Researcher: The target is a bacterial YgiT-type zinc finger domain-containing protein, and the binder is a nanobody.

Target sequence: MKCVICKTGQTHPGTTTVTLQRANTVVVIRDVPAEICENCGEHYLSEPTAKRVYADADETARRHVEVEIQRYAA

Starting nanobody: QVQLQESGGGLVQAGGSLRLSCAVSGSYEFLLHDDWYRQAPGKQRELVASLESDHGENYADSVKGRFTITRDNAKNTVYLQMNSLKPEDTAVYYCHALWFYDHDDHIIVHYWGQGTQVTVSS

Folding the sequences together gives this model.
């Protein structure tokens, strides 16, 4: 698809790293499936992927860690 | 869960008109963009028309002056009015939308409809 942020690049399937903040916890999730803009690097997720990312981040925040890095388990 | 459902496709004679609809069901908070794409047999999917949530319309050169994209916010529906149809407009037309899933974390999600066939006979 055409990137709506840079309005120049085309997106392609790939994986990306997302960083989420939950109160005092930072969760970094690697290998998240996404469409990725070839020009600006913006990432676009499916809704099921986003739901899983946030579910994993919420679980991590309940363990009272300050920072965690994990891999998307899809 | 958000779903996009296209309707309004069909068979039409050259020079005729069709109006495609894309109904959005489910909840979403921050609409960014509504698009129509099309894919003819043996060709790559191409952007036909786009509508930014805050700004105006954009069209592929091949459809300018003939196609119009609009949005009815009360019905949560996006339309593509297609006038002066030509055989080269024959394709599957796809509704596509993007919005923020979470604005603060900058998470954008996107959806494709299932597609609706438009066939223009000479």
């Amino acid at each position: 698809m055409k990137c709506v942020i840079c309005k120049t690049g085309q997106t392609h399937p790939g994986t990306t790293t997302v960083t989420l903040q939950r109160a005092n916890t930072v969760v970094v999730i690697r290998d998240v499936p996404a469409e990725i803009c070839e020009n600006c690097g913006e990432h676009y997720l499916s809704e099921p992927t986003a739901k899983r990312v946030y579910a994993d981040a919420d679980e991590t925040a309940r363990r009272h860690v300050e920072v965690e890095i994990q891999r998307y388990a899809a | 869960q958000v779903q996009l459902q296209e309707s309004g496709g069909g068979l039409v004679q050259a020079g005729g008109s069709l109006r495609l609809s894309c109904a959005v069901s489910g909840s979403y908070e921050f609409l960014l963009h509504d698009d129509w794409y099309r894919q003819a047999p043996g060709k790559q999917r191409e952007l036909v028309a786009s509508l930014e949530s805050d700004h105006g319309e954009n069209y592929a050169d091949s459809v300018k002056g003939r196609f119009t994209i609009t949005r009815d916010n009360a019905k949560n529906t996006v339309y593509l009015q297609m006038n002066s149809l030509k055989p080269e407009d024959t394709a599957v037309y796809y509704c596509h939308a993007l919005w923020f899933y979470d604005h603060d974390d900058h998470i954008i999600v996107h959806y494709w409809g299932q597609g609706t066939q438009v066939t223009v006979s000479s």

How does it sit?

Modeller: All the structures and outcomes here are computed predictions, not measurements. Numbering runs sequentially along each chain; residues from 96 upward are the binder's, and lower ones are the target's unless I say otherwise.

CDR3 makes most of the contacts. Ile108 and His110 form backbone hydrogen bonds with Leu45, on a target strand. Ile107 rests against Val18, Leu20 and Tyr54, while Leu98 covers Met1, Val4 and Tyr44. Asp105 makes a salt bridge with Arg22, as the binder's Glu52, in CDR2, does with Lys7.

Researcher: What does Ile108→Leu do?

Modeller: Predicted binding is weaker. Leucine keeps the Tyr44 contact and backbone pairing and adds Ile5 and Glu42, but Asp105 loses its hydrogen bond to Gln21's backbone. Isoleucine branches nearer the backbone, which may suit a strand better.

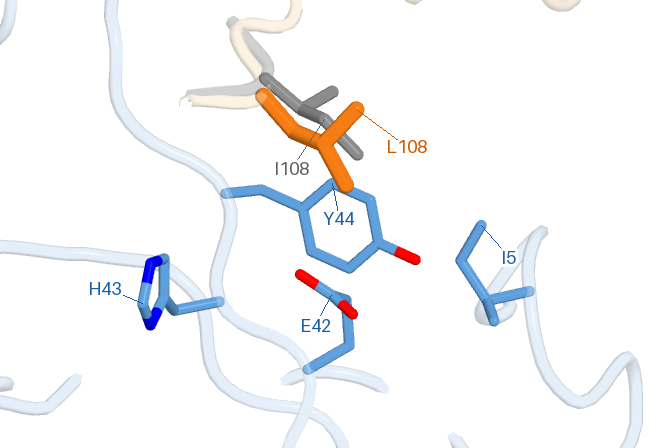
Ile108→Leu beside target Ile5, Glu42 and Tyr44, with the old side chain gray, the new one orange and target residues blue. Here and below, any dashes link polar atoms that lie close in one sampled model; only those that persist from model to model count as bonds in the text.

Researcher: And Tyr101→His/Ile107→Pro?

Modeller: This mutant underperforms badly in silico. His101 retains Tyr54 but gives up Ala50 and Lys51. Pro107 touches Leu45 instead of Val18, Leu20 and Tyr54. Uncovering that hydrophobic patch could be costly, though either replacement may contribute.

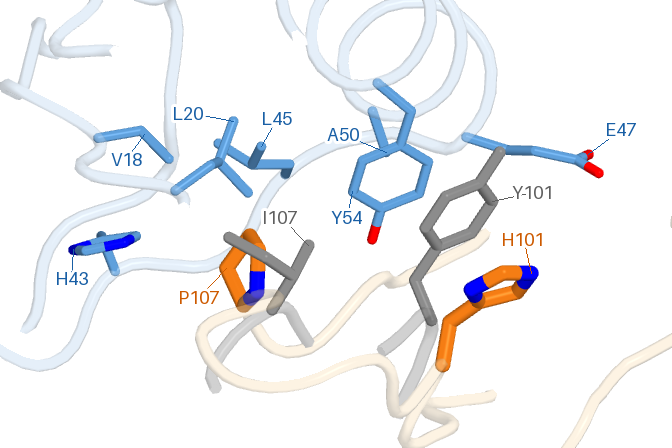
Tyr101→His/Ile107→Pro with target Val18, Leu20 and Tyr54.

Researcher: What about Leu98→Asp/Ile108→Leu?

Modeller: Predicted affinity decreases. Asp98 loses Met1 and puts a charge beside Val4 and Tyr44, and Tyr111's hydrogen bond to Glu47 disappears. Leu108 makes the same contacts as when it underperformed alone, so aspartate's share is unclear.

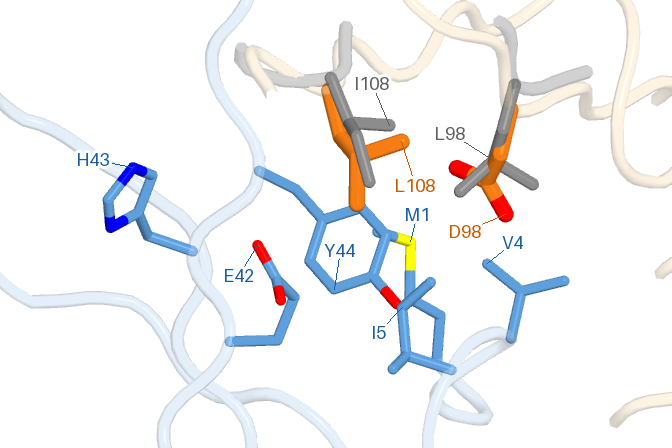
Leu98→Asp/Ile108→Leu with target Met1, Val4 and Tyr44.

Researcher: How does Ile108→Phe compare?

Modeller: It is expected to be a weaker binder. The ring reaches Ile5 and Glu42 as well as Tyr44, while the binder's framework Tyr37 loses its hydrogen bond to Lys2's backbone. The added bulk may nudge the nanobody out of position.

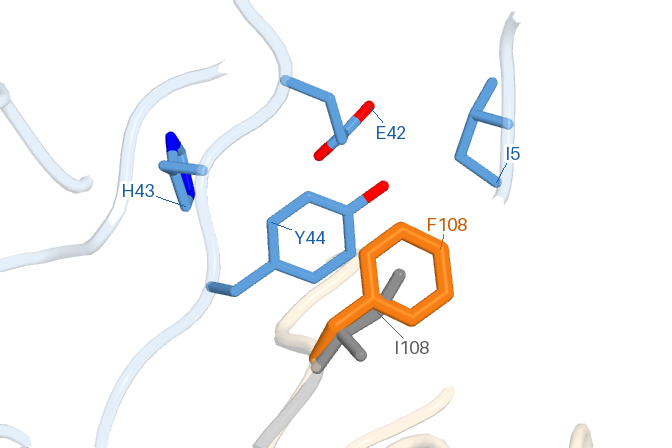
Ile108→Phe near target Ile5, Glu42 and Tyr44.

Researcher: What happens with Leu98→Tyr/Ile107→Phe?

Modeller: The pair underperforms in silico. Tyr98 keeps leucine's partners and adds a hydrogen bond to Lys2's backbone. Phe107 trades Tyr54 for Leu45, Val109 leaves Leu45 and Ser46, and His106 stops bonding to Glu42. The larger rings may unsettle the loop.

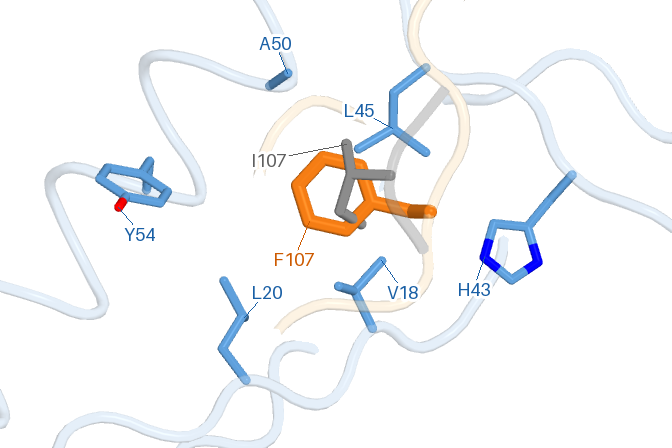
Ile107→Phe among target Val18, Leu20, Leu45 and Tyr54.

Researcher: And Leu98→Asn?

Modeller: Predicted binding is essentially unchanged. Asparagine stays against Val4 and Tyr44 but lets go of Met1, while Ile108 picks up Glu42. Position 98 apparently needs neither the Met1 contact nor a strictly hydrophobic side chain.

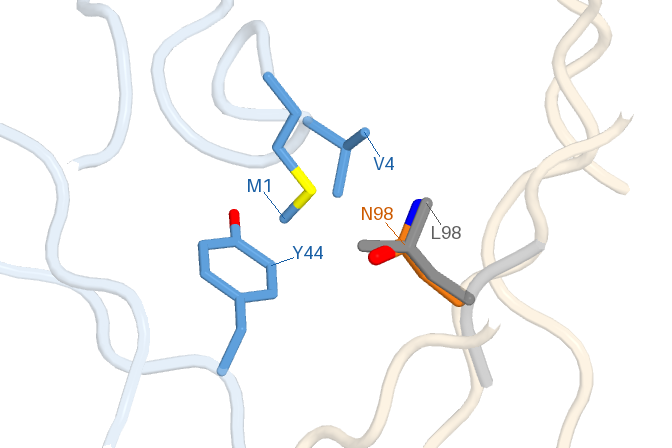
Leu98→Asn beside target Met1, Val4 and Tyr44.

Researcher: What comes of Tyr101→Arg/Ile107→Leu?

Modeller: Predicted affinity decreases sharply. Arg101 loses Ala50 and Lys51, whose positive charge might repel it, and Leu107 exchanges Leu20 for Leu45. Tyr111's hydrogen bond to Glu47 also goes. The two replacements' effects can't be separated.

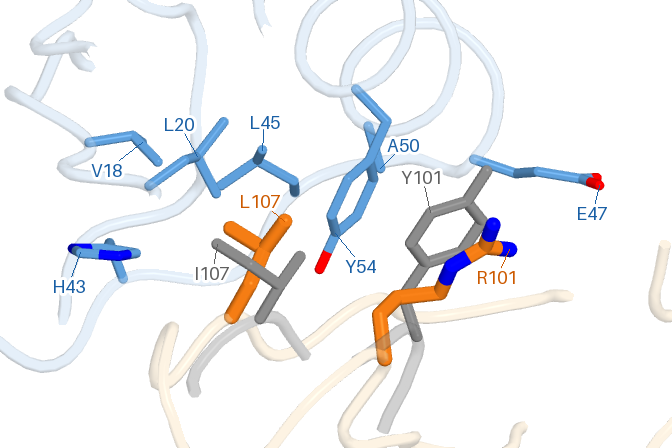
Tyr101→Arg/Ile107→Leu with target Leu20, Leu45, Ala50 and Tyr54.

Researcher: How about Tyr101→Met/Ile108→Met?

Modeller: This mutant is expected to be a weaker binder. Met101 preserves tyrosine's partners and Met108 adds Ile5 and Glu42, but Asp105 loses its hydrogen bond to Tyr54. The result fits a preference for isoleucine's shape at 108, without isolating it.

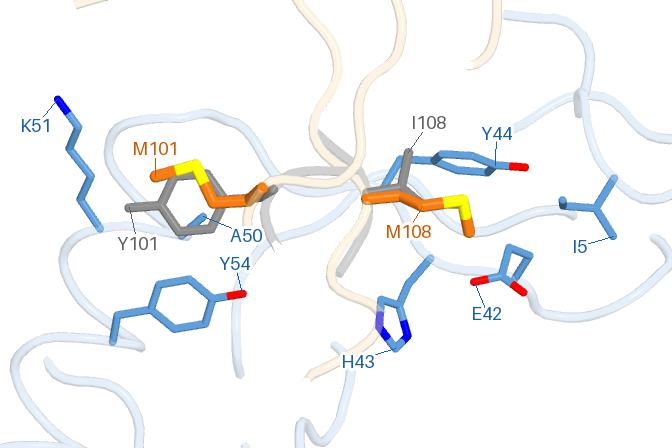
Tyr101→Met/Ile108→Met with target Ile5, Tyr44, Lys51 and Tyr54.

Researcher: And Leu98→Trp/Asp105→Leu?

Modeller: Predicted binding is far weaker, and no reliable pose emerges. Leucine cannot reproduce Asp105's salt bridge to Arg22 or its hydrogen bonds to Gln21 and Tyr54. Tryptophan might also crowd Val4 and Tyr44.

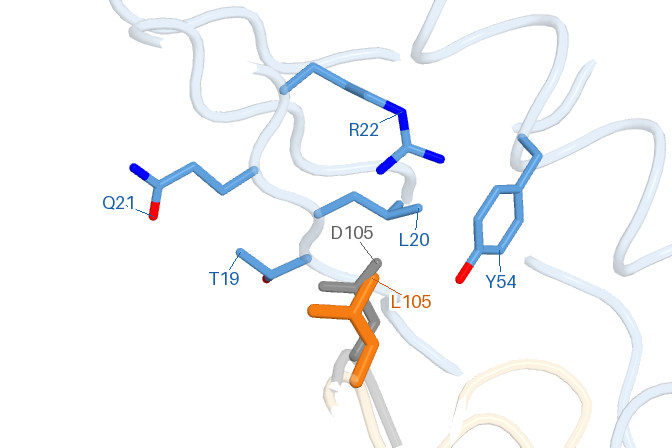
Asp105→Leu near target Gln21, Arg22 and Tyr54.

Researcher: What about Glu52→Thr/Ile107→Gly in the binder?

Modeller: It underperforms severely in silico, with no dependable placement on the target. Threonine lacks the charge that paired with Lys7, and glycine has no side chain to cover Val18, Leu20 and Tyr54. Either loss could matter.

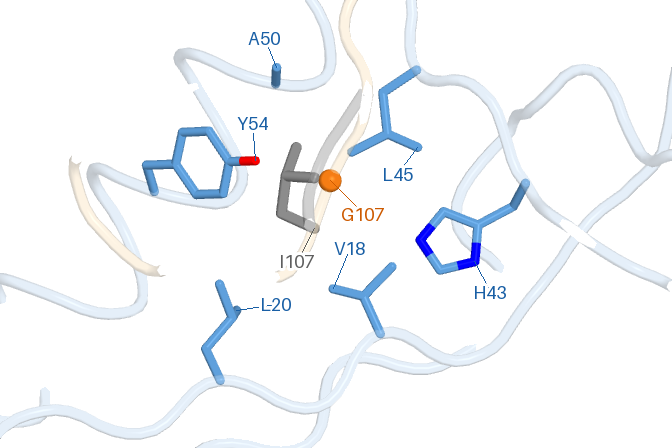
Ile107→Gly with target Val18, Leu20 and Tyr54.

Researcher: How does Leu98→Val/Val109→Ile fare?

Modeller: It outperforms in silico and becomes the best design so far. Val98 holds Val4 and Tyr44 without Met1. Ile109 keeps Leu45 and trades Ser46 for Glu47, and His106 gains a backbone hydrogen bond to His43. The pair may seat CDR3 more snugly along the target strand. Both replacements carry forward.

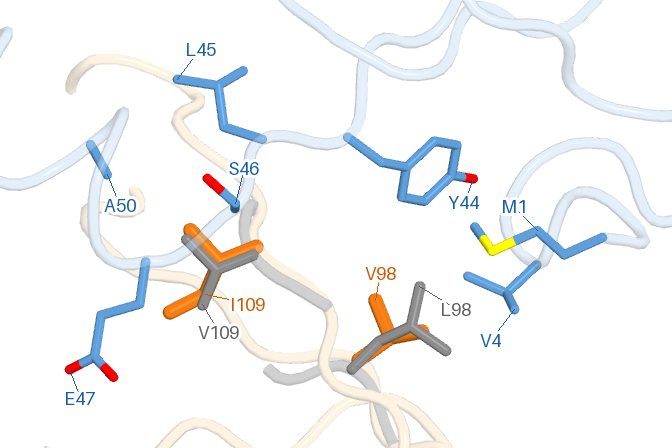
Leu98→Val/Val109→Ile with target Val4, Tyr44, Leu45 and Glu47.

Researcher: From there, what does Val98→Arg/Ile108→Asp do?

Modeller: Predicted affinity decreases steeply, and the pose becomes uncertain. Ile108 in the best design so far touches Ile5, Glu42 and Tyr44, while Val98 meets Val4 and Tyr44. Charges probably suit this largely hydrophobic surface poorly, and Glu42 could repel aspartate.

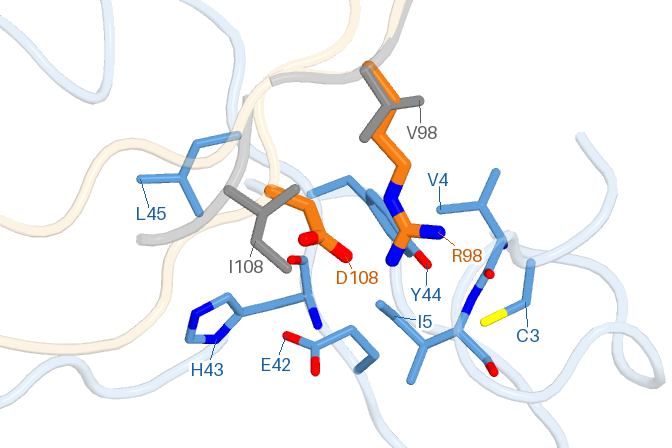
Val98→Arg/Ile108→Asp laid onto the earlier design's pose, near target Val4, Glu42 and Tyr44.

Researcher: And Ile108→Thr/Tyr111→Met?

Modeller: Predicted binding is weaker. Thr108 hydrogen-bonds to Glu42 but loses Ile5, and His106 parts from Glu42 and His43. Met111 only grazes Glu47, which tyrosine bonded to and rested against. Threonine branches like isoleucine, so 108 may need hydrophobic character too, though Met111 could be responsible.

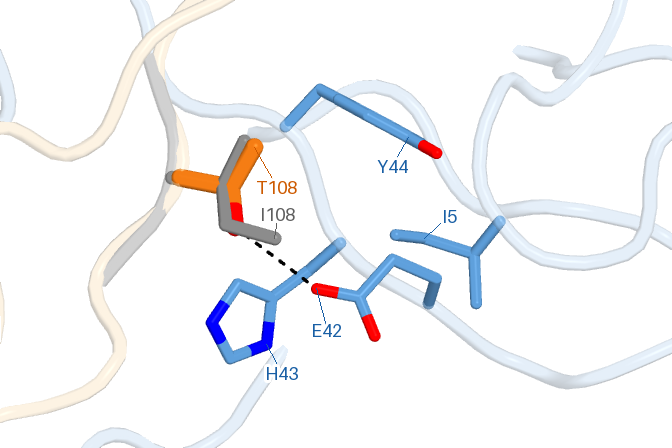
Ile108→Thr beside target Ile5, Glu42 and Tyr44.

Researcher: What about Tyr101→Ser?

Modeller: Predicted affinity stays about level, so Tyr101 remains. Serine gives up Ala50 and Lys51 and hydrogen-bonds to Tyr54, while Asp105 loses its own bond there and Ile109 reaches Ala50. The ring seems dispensable, which suggests, without proving, that position 107 mattered in the earlier 101/107 mutants.

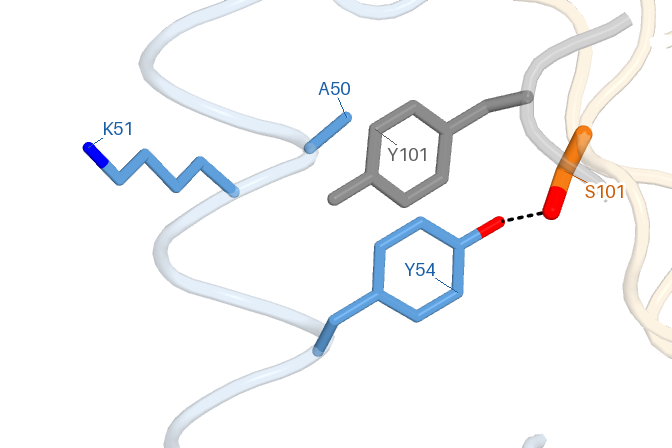
Tyr101→Ser with target Ala50, Lys51 and Tyr54.

Researcher: How does Ile109→Tyr do?

Modeller: It is expected to be a much weaker binder, with no trustworthy pose. Isoleucine lies against Leu45 and Glu47, between the residues that pair with the target's backbone. An aromatic ring is probably too large there.

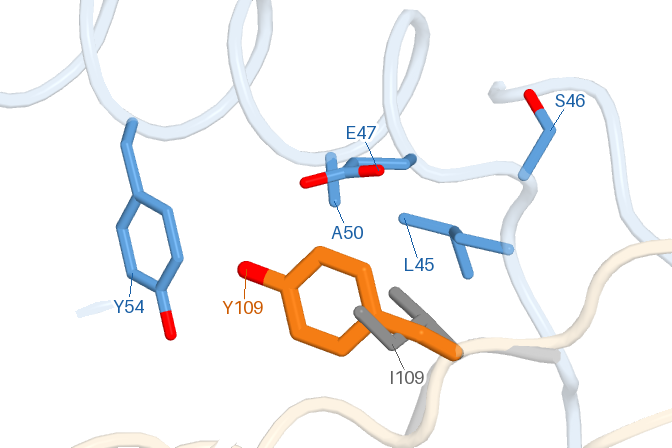
Ile109→Tyr near target Leu45, Glu47 and Ala50.

Researcher: And Tyr111→Leu?

Modeller: Predicted affinity increases, making this the best design so far. Leucine still rests against Glu47 but lacks tyrosine's hydrogen bond, and Tyr101 loses Lys51. The contacts don't explain the gain, but that bond appears unnecessary.

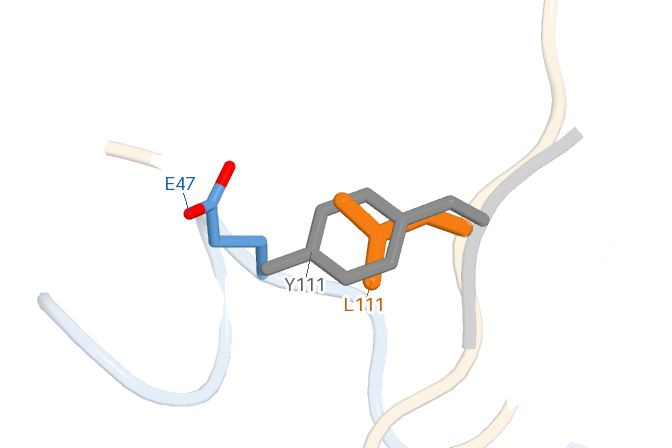
Tyr111→Leu beside target Glu47.

Researcher: With Leu111 kept, what does Asp102→Leu/His103→Arg do?

Modeller: Predicted binding is stronger, and both replacements are kept. Leu102 gives up Tyr54 and has no consistent partner. Where histidine had none, Arg103 forms a salt bridge with Asp58 and lies against Arg22, despite their like charges. Asp104 now pairs with Arg22 and touches Tyr54, while the binder's Tyr28 leaves Glu47. The new charge network plausibly helps, though neither replacement appears alone.

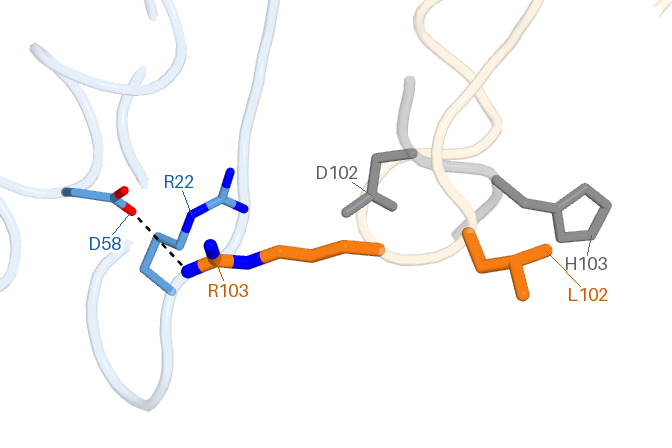
Asp102→Leu/His103→Arg near target Arg22 and Asp58, with the old binder laid onto the new pose.

Researcher: Which design is best overall?

Modeller: The one carrying Leu98→Val/Asp102→Leu/His103→Arg/Val109→Ile/Tyr111→Leu. Its predicted binding is far stronger than the starting design's, and its modelled interface is confident.

Final nanobody: QVQLQESGGGLVQAGGSLRLSCAVSGSYEFLLHDDWYRQAPGKQRELVASLESDHGENYADSVKGRFTITRDNAKNTVYLQMNSLKPEDTAVYYCHAVWFYLRDDHIIIHLWGQGTQVTVSS

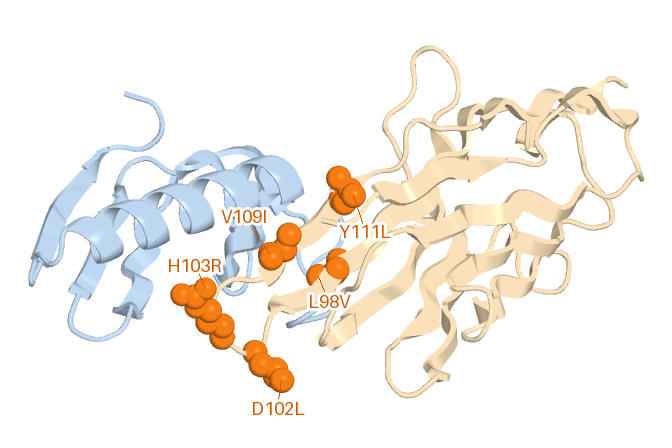
The final complex, with the target pale blue, the binder pale orange and side chains that differ from the start as orange spheres.

Researcher: So what does this target want from a binder?

Modeller: The predictions favor a CDR3 whose backbone pairs with Leu45 through positions 108 and 110, with branched hydrophobic side chains around it. That means isoleucine at 107 over Val18 and Leu20, at 108 against Ile5 and Tyr44, and at 109 by Ala50 and Tyr54. Position 108 has the firmest evidence, since leucine and phenylalanine each underperform alone.

They also favor a compact residue at 98 and leucine at 111, while 101 tolerates serine. The best design matches the surrounding charges: Arg103 to Asp58, Asp104 to Arg22, and the binder's Glu52 to Lys7.

Avoid aromatic bulk at 108 and 109. On the less direct evidence of paired replacements, also avoid charges at 98 and 108, and proline or glycine at 107.